# A minibinder for release factor glutamine methyltransferase

Our target is release factor glutamine methyltransferase from Planococcaceae.

Target sequence: MKAQFKHVQEALSWASSYLQDNAREPMAAKFYLQDLLGWSSSDLMMKQFDPLTEEFMERFVAGVHKIAEGTPYQYVSGFAEFYGRPFQVTPDVLIPRPETEELIEQILRRKEEIFGAKSVRIVDIGTGSGCIAITLKCELPEADVTTVDISREAIQVAKQNATNLQADVTFLEGDMTAPIKGKKWDIFVSNPPYIADVEKQQMNDVVLDHEPHLALFAEEDGLYFYKKMIEKLPELLAERALVAFEIGYLQGPAVKGFLEAALPKATVEVVQDLNGRDRMVFATL

Starting binder sequence: MNFYELFKGLDNKEFEEALQEIVEEVKEEVSEEDLESEKERQRVLRLSVEGTRRDAHRLRKEIKNE

Co-folded model of the target and the binder:
Amino acid sequence: MKAQFKHVQEALSWASSYLQDNAREPMAAKFYLQDLLGWSSSDLMMKQFDPLTEEFMERFVAGVHKIAEGTPYQYVSGFAEFYGRPFQVTPDVLIPRPETEELIEQILRRKEEIFGAKSVRIVDIGTGSGCIAITLKCELPEADVTTVDISREAIQVAKQNATNLQADVTFLEGDMTAPIKGKKWDIFVSNPPYIADVEKQQMNDVVLDHEPHLALFAEEDGLYFYKKMIEKLPELLAERALVAFEIGYLQGPAVKGFLEAALPKATVEVVQDLNGRDRMVFATL
Amino acid sequence: MNFYELFKGLDNKEFEEALQEIVEEVKEEVSEEDLESEKERQRVLRLSVEGTRRDAHRLRKEIKNE
């Protein structure tokens, strides 16, 4: 146990240096501290000289040690912030990514443009923590939202999040589109596993050692799940529909090609994230 | 900049546009920093954008709860 700190700024300064000295991202100290306190960056600037309780100090220091050993700070705190909301996370689910918030923003904009005020039926494939399905339900209260995951454990985490966030979402256990056979959807969204096995050697040990591999990796150079879902889309989409995929940054041309082949009347667009990398593919019927 | 005043009363589309403008300003500031490498620039960019998005979404939730 390190010496006690008088105030927030001392604790953060120590933690940032400690993580850096252990070859971890120093910014994780700031995000972890903010999450434990419920503080924005503005709050932190205004309150950085506030005193800390002994109980909080002990929790914070213990957590920083775990982060230094390689545990994602979100698994240490037990939650991840996504689209302004706290989501409970465990090693059974992928930690929600900031880039996936951009998928949400794009879906919400396109929903308004395509459907206006119409109540829509949305399906999300690959529930994880529930971050996509639950967020879409919270932002579109009139929508009928269904989400599918093969992992019972992930569905348990997502159901707790739906309860905590008061989101009425339908959860189905099963392989990809199998549980929704015979149904028609206005919006079909997925952030599937898309990392090829050969890419393991290039991955950060924090992700590789702690997050579920079922949520990360896919066969056929990472394209397996896109191929399988897209071949079913003609029978799953309403006449007027939006398809939304998150992708790896090199997969745009392939996923676009699959969509154009399966949905010849669709307009297909590869969209970059805010960091300038291809991240999303949208098909509009 | 007063993010409360910027985000007050915006619908989803307007919020997305305002956030995009803030992010572009962040990108410009990072591009002007004297950083050691392109890898370090991409790291700083990613973390700065992430922090900006976290703050924006927290504030938007507070505004909606009013």
């Amino acid at each position: 146990m390190k010496a006690q700190f008088k105030h927030v700024q001392e604790a953060l300064s120590w933690a940032s240096s400690y993580l850096q000295d252990n070859a971890r991202e120093p910014m994780a100290a700031k995000f972890y501290l903010q999450d434990l306190l419920g503080w924005s960056s503005s709050d932190l600037m205004m309150k950085q000289f506030d005193p800390l309780t002994e109980e909080f100090m002990e929790r914070f220091v213990a957590g920083v040690h775990k982060i230094a050993e390689g545990t994602p700070y979100q698994y240490v705190s037990g939650f991840a912030e996504f689209y302004g909301r706290p989501f409970q996370v465990t090693p059974d689910v992928l930690i929600p990514r900031p880039e996936t918030e951009e998928l949400i923003e794009q879906i919400l904009r396109r929903k308004e443009e395509i459907f206006g005020a119409k109540s829509v039926r949305i399906v999300d494939i690959g529930t994880g923590s529930g971050c996509i399905a639950i967020t879409l339900k919270c932002e579109l209260p009139e929508a009928d939202v269904t989400t599918v995951d093969i992992s019972r454990e992930a569905i348990q985490v997502a159901k707790q999040n739906a309860t905590n966030l008061q989101a009425d979402v339908t959860f189905l256990e099963g392989d990809m589109t199998a549980p929704i056979k015979g149904k028609k959807w206005d919006i079909f969204v997925s952030n599937p596993p898309y990392i090829a096995d050969v890419e393991k050697q290039q991955m950060n040990d924090v992700v590789l050692d702690h997050e579920p591999h079922l949520a990360l990796f896919a066969e056929e150079d990472g394209l397996y799940f896109y191929k399988k879902m897209i071949e079913k889309l003609p029978e799953l989409l309403a006449e007027r529909a939006l398809v939304a995929f998150e992708i790896g940054y090199l997969q745009g041309p392939a996923v676009k090609g699959f969509l154009e082949a399966a949905l010849p009347k669709a307009t297909v667009e590869v969209v970059q994230d805010l960091n300038g990398r291809d991240r999303m593919v949208f098909a509009t019927l | 900049m007063n993010f409360y005043e910027l985000f007050k009363g915006l619908d989803n589309k307007e919020f997305e546009e305002a956030l995009q403008e803030i992010v572009e300003e962040v990108k410009e500031e990072v591009s002007e920093e004297d950083l050691e490498s392109e890898k370090e620039r991409q790291r700083v960019l990613r973390l700065s954008v992430e922090g900006t998005r976290r703050d924006a979404h927290r504030l938007r939730k507070e505004i909606k709860n009013e």

Every structure and binding effect we discuss is a computed prediction, and nothing has been measured.

## The binder's second helix

We begin in helix 2 with Leu19 to Tyr, which is expected to give a weaker binder than the start. Leu19 has no lasting contact with the target, and the tyrosine variant cannot be placed reliably, so the contacts offer no explanation. We keep leucine.

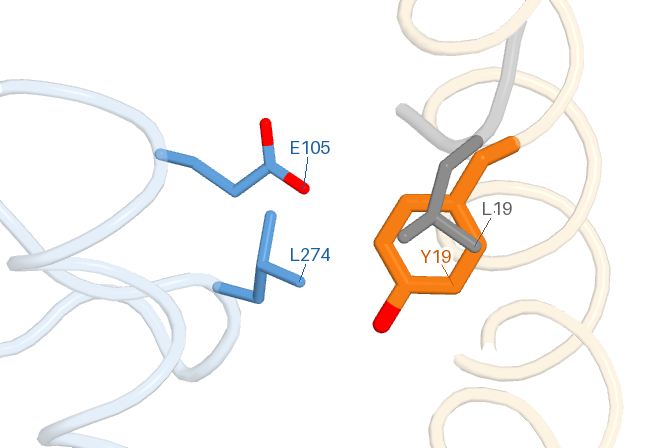
Leu19 to Tyr, with the old side chain in gray, the new one in orange, and target Glu105 and Leu274 in blue. These views use one predicted model apiece and draw its polar contacts as dashes; only those that persist from model to model count as bonds in the text.

One turn along, Val23 to Leu is expected to make a stronger binder. Both side chains rest against target Leu274, and the longer leucine may fit that hydrophobic neighbor better. Elsewhere, binder Leu45, His57 and Arg58 gain packing against target Asn275, Gly84 and Trp39, respectively, while binder Lys27 loses a hydrogen bond and Lys64 a salt bridge. This variant becomes the parent sequence, on which we build and against which we compare.

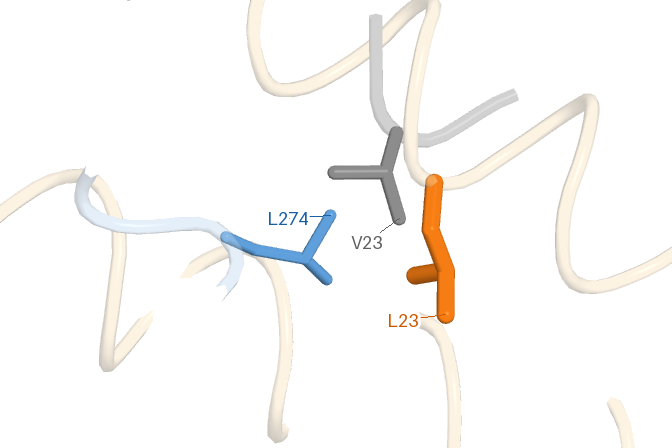
Val23 to Leu, shown with target Leu274.

## Along the third helix

Round three pairs Arg41 to Ile with Asp55 to Ser, and we expect a much weaker binder. Binder Arg41 has no regular partner on the target, whereas Asp55 hydrogen-bonds to both the backbone and side chain of target Ser41. A short, neutral serine may be unable to replace that carboxylate, but the variant's placement is uncertain and we cannot separate the mutations. Neither is kept.

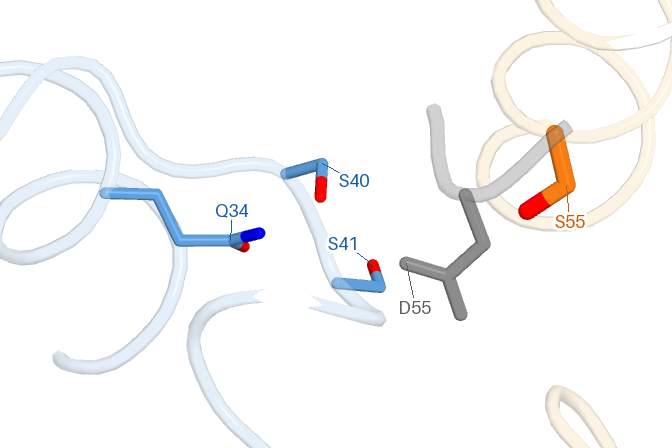
Asp55 to Ser, with target Gln34, Ser40 and Ser41.

Next comes Leu59 to Glu, also expected to be a much weaker binder. The leucine makes no consistent target contact, and no dependable complex emerges to explain the drop. One possibility is that another acid is unwelcome between the binder's own Asp55 and Glu62. The parent sequence stands.

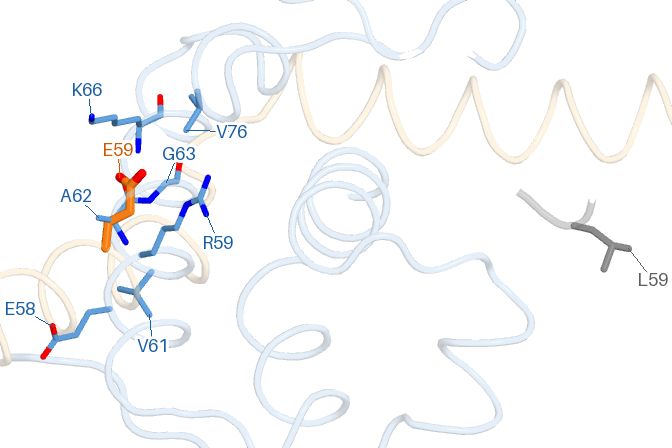
Leu59 to Glu, laid onto the earlier design's pose, with target residues including Glu58, Arg59, Ala62 and Lys66.

With Arg46 to Asn, the expectation is a weaker binder. Arg46 forms a salt bridge with target Glu99, which a neutral amide cannot do. That is a plausible cause, although how this variant would sit is unresolved. Arginine stays.

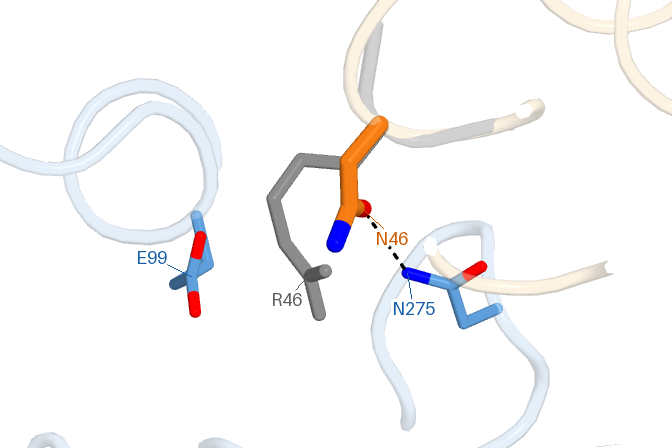
Arg46 to Asn, with target Glu99 and Asn275.

Round six combines Arg41 to Leu and Arg58 to Trp, for what is expected to be a much weaker binder. In the parent sequence, Arg58 forms salt bridges with target Asp35 and Glu81, hydrogen-bonds to the backbone of Trp39, and lies against Trp39 and Ser40. A bulky, uncharged indole seems poorly suited to that acidic site. Still, position 41 changes too, and we have no trustworthy model of the result. We drop both mutations.

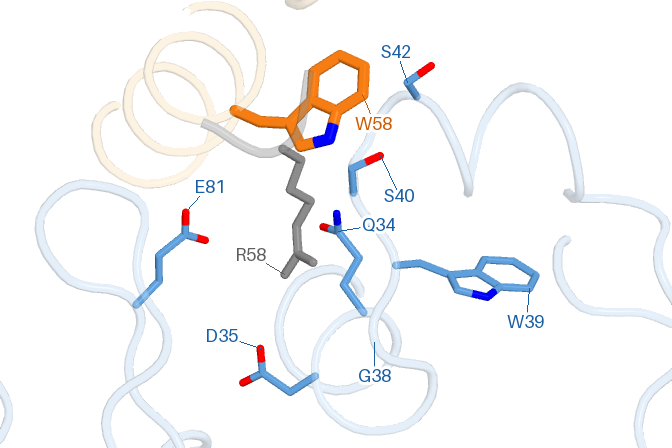
Arg58 to Trp, with target residues including Asp35, Trp39, Ser40 and Glu81.

Now take Gln42 to His together with Glu50 to Leu: again, a much weaker binder is expected. Binder Gln42 only grazes target Asn275 and Arg277, while Glu50 lies against target Phe31 and Pro98 and hydrogen-bonds to Tyr73. A leucine side chain cannot make that bond, but with paired mutations and an uncertain arrangement, the cause stays open. Both are set aside.

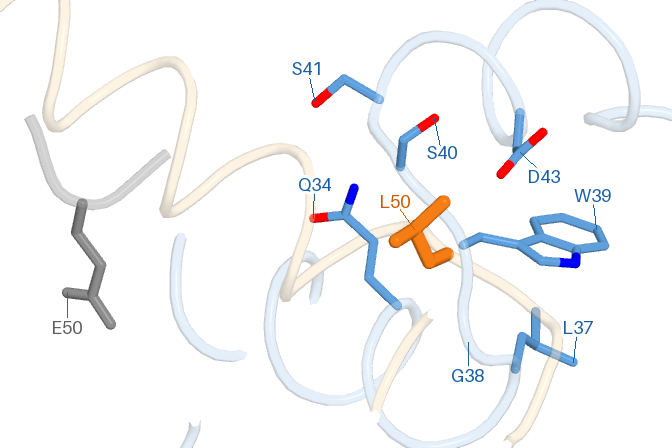
Glu50 to Leu, laid onto the earlier design's pose, with target residues including Gln34, Trp39, Ser41 and Asp43.

In round eight, Arg46 to Lys leaves predicted binding essentially unchanged. Lysine preserves the salt bridge to target Glu99. Set that beside the asparagine result, and we can infer that positive charge on a long side chain matters more here than arginine's particular shape. The parent sequence retains Arg46.

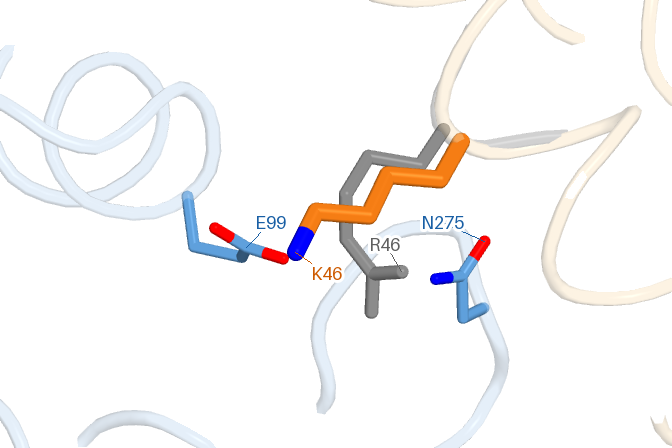
Arg46 to Lys, with target Glu99 and Asn275.

## Around target Phe31 and Asp35

Gly51 to Gln, in the middle of helix 3, is expected to yield a stronger binder. Glycine has no side chain and hardly reaches target Phe31. Glutamine settles against target Met27 and Phe31 and hydrogen-bonds to Lys30 and Ser41, although binder Leu47 loses its packing with target Glu25. A nonpolar stem with a polar tip appears to suit this mixed surface, and Gln51 joins the parent sequence.

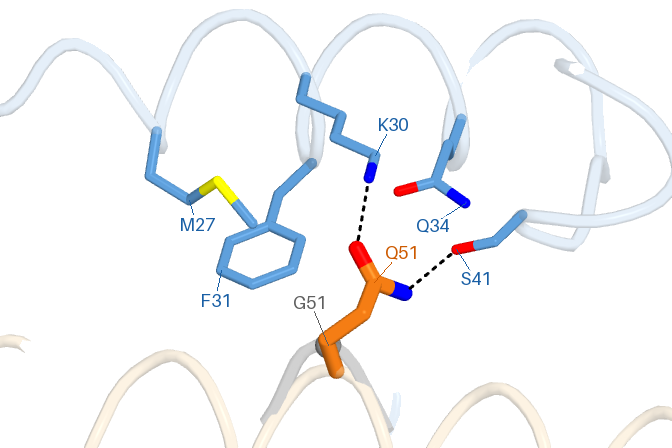
Gly51 to Gln, with target Met27, Lys30, Phe31, Gln34 and Ser41.

Next door, Glu50 to Ile is expected to be a much weaker binder. Like glutamate, isoleucine touches target Phe31 and Pro98, so the visible losses lie elsewhere. Binder Gln51 loses its hydrogen bond to target Lys30, and binder Leu45 and Arg58 lose packing with target Asn275 and Trp39. Perhaps a branched, nonpolar residue shifts how the helix sits. We stay with glutamate.

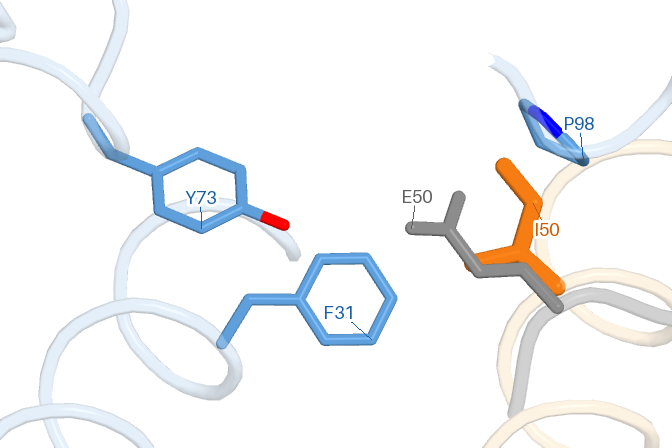
Glu50 to Ile, with target Phe31, Tyr73 and Pro98.

For Arg54 to His, we likewise expect a much weaker binder. Arg54 lies against target Phe31 and Glu81 and pairs its charge with Asp35 and Glu81. Histidine is shorter and mostly neutral, so it probably cannot do both jobs, though the modelled complex is too uncertain to show this. Arg54 remains.

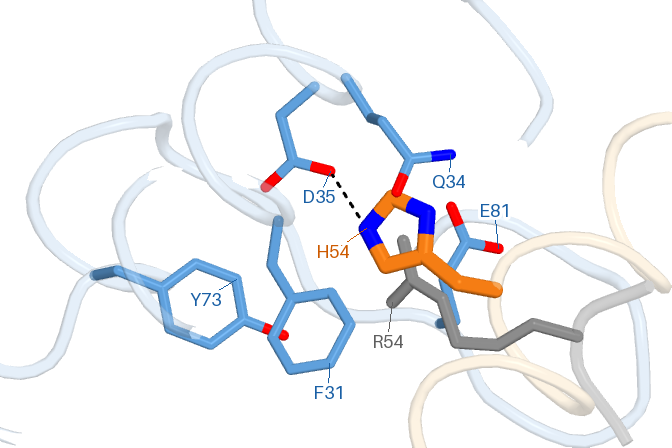
Arg54 to His, with target Phe31, Gln34, Asp35, Tyr73 and Glu81.

Round twelve brings Glu50 to Tyr with Arg58 to Asn, and the pair is expected to make a much weaker binder. A large ring replaces the glutamate beside target Phe31 and Pro98, and a short amide replaces the arginine that bridges target Asp35 and Glu81. Either could be costly, and no clear binding geometry emerges. Neither goes forward.

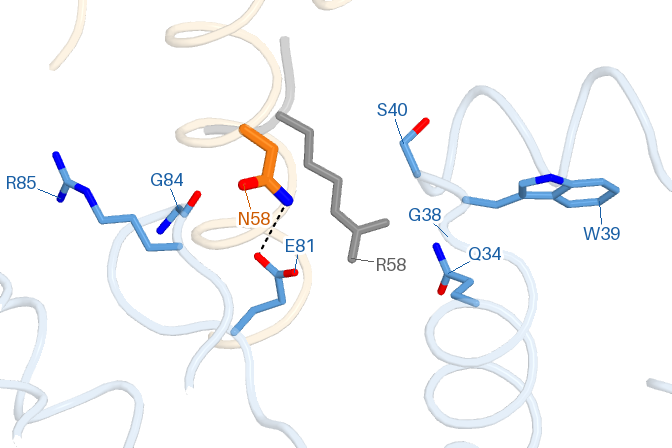
Arg58 to Asn, with target residues including Gln34, Trp39, Ser40 and Glu81.

## The flanks of the interface

Back in helix 2, Glu16 to Arg is expected to produce a stronger binder. The glutamate hydrogen-bonds to target Tyr83 but sits close to the negative charge of Glu105. Arginine gives up that bond and leans on target Leu108. It forms no salt bridge of its own, so relief of repulsion and the new packing are the likelier reasons. We carry Arg16 forward.

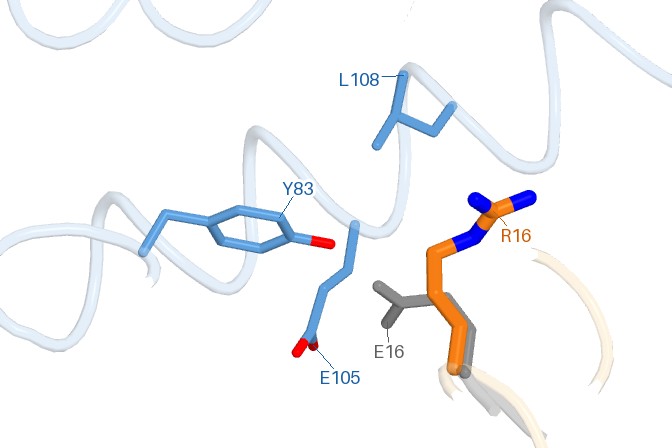
Glu16 to Arg, with target Tyr83, Glu105 and Leu108.

When Gln51 to Gly accompanies His57 to Tyr in helix 3, a weaker binder is expected. Tyrosine covers target Tyr83 and Gly84, as histidine does. Glycine, however, loses the hydrogen bonds to target Lys30, Gln34 and Ser41 and most of the contact with Phe31. Nearby contacts also rearrange: binder Arg53 gains a salt bridge to target Glu101, while Arg54 loses one to Glu81. Round nine suggests that removing glutamine contributes, but tyrosine's own effect is unknown. The parent sequence is unchanged.

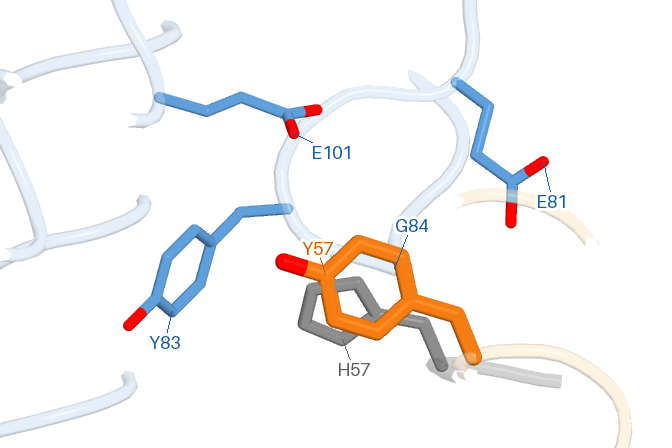
His57 to Tyr, with target Glu81, Tyr83, Gly84 and Glu101.

Farther along helix 3, Leu59 to Glu with Glu62 to Lys is expected to give a stronger binder. Binder Glu62 sits near target Asp43, and lysine turns that like-charge encounter into a salt bridge. Glu59 now touches and hydrogen-bonds to target Ser40, though it too is near Asp43. Elsewhere, binder Gln42 gains a hydrogen bond to target Asn275, and Arg54 loses its salt bridge to target Glu81.

Recall that Leu59 to Glu alone is predicted to weaken binding greatly. Lys62 may balance the local charge enough to accommodate it, but the parent sequence has also changed since that round, so we cannot assign the credit. Both mutations are kept.

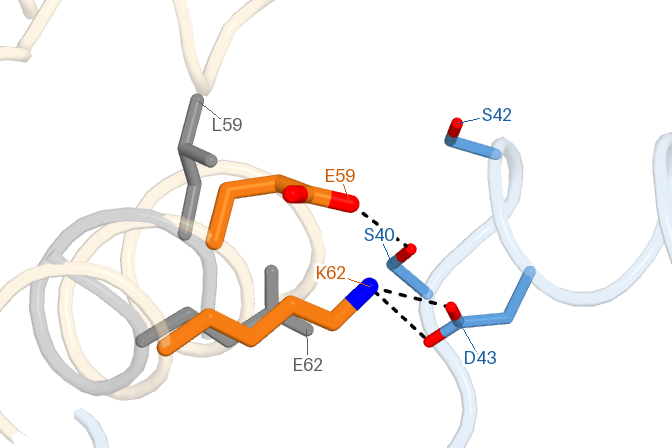
Leu59 to Glu and Glu62 to Lys, with target Ser40, Ser42 and Asp43.

## The interface as a whole

The best design in the series carries Glu16 to Arg, Val23 to Leu, Gly51 to Gln, Leu59 to Glu and Glu62 to Lys. It is expected to be a much stronger binder than the start, and its interface is modelled with confidence.

Final binder sequence: MNFYELFKGLDNKEFREALQEILEEVKEEVSEEDLESEKERQRVLRLSVEQTRRDAHRERKKIKNE

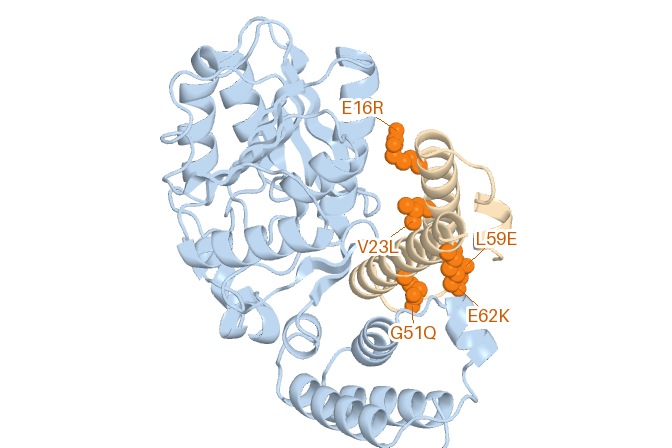
The final complex, with the target in pale blue, the binder in pale orange, and side chains that differ from the start as orange spheres.

So what does this target want? The predictions favor long, positive side chains on helix 3 facing its acids: Arg or Lys at 46 for target Glu99, Arg54 for Asp35, and Arg58 for Asp35 and Glu81. Near target Phe31, they favor Glu50 and Gln51, which offer both packing and a polar end. They also retain binder Asp55 against target Ser41, although positions 55 and 58 are only ever changed alongside another.

On the flanks, the predictions prefer binder Leu23 against target Leu274, arginine over glutamate at 16, and Glu59 together with Lys62 beside target Ser40 and Asp43. They disfavor tyrosine at 19, glycine at 51, shorter neutral residues at 46 or 54, and Glu59 while position 62 is still acidic. They also caution against a hydrophobic replacement for Glu50, however nonpolar its neighbors on the target may look.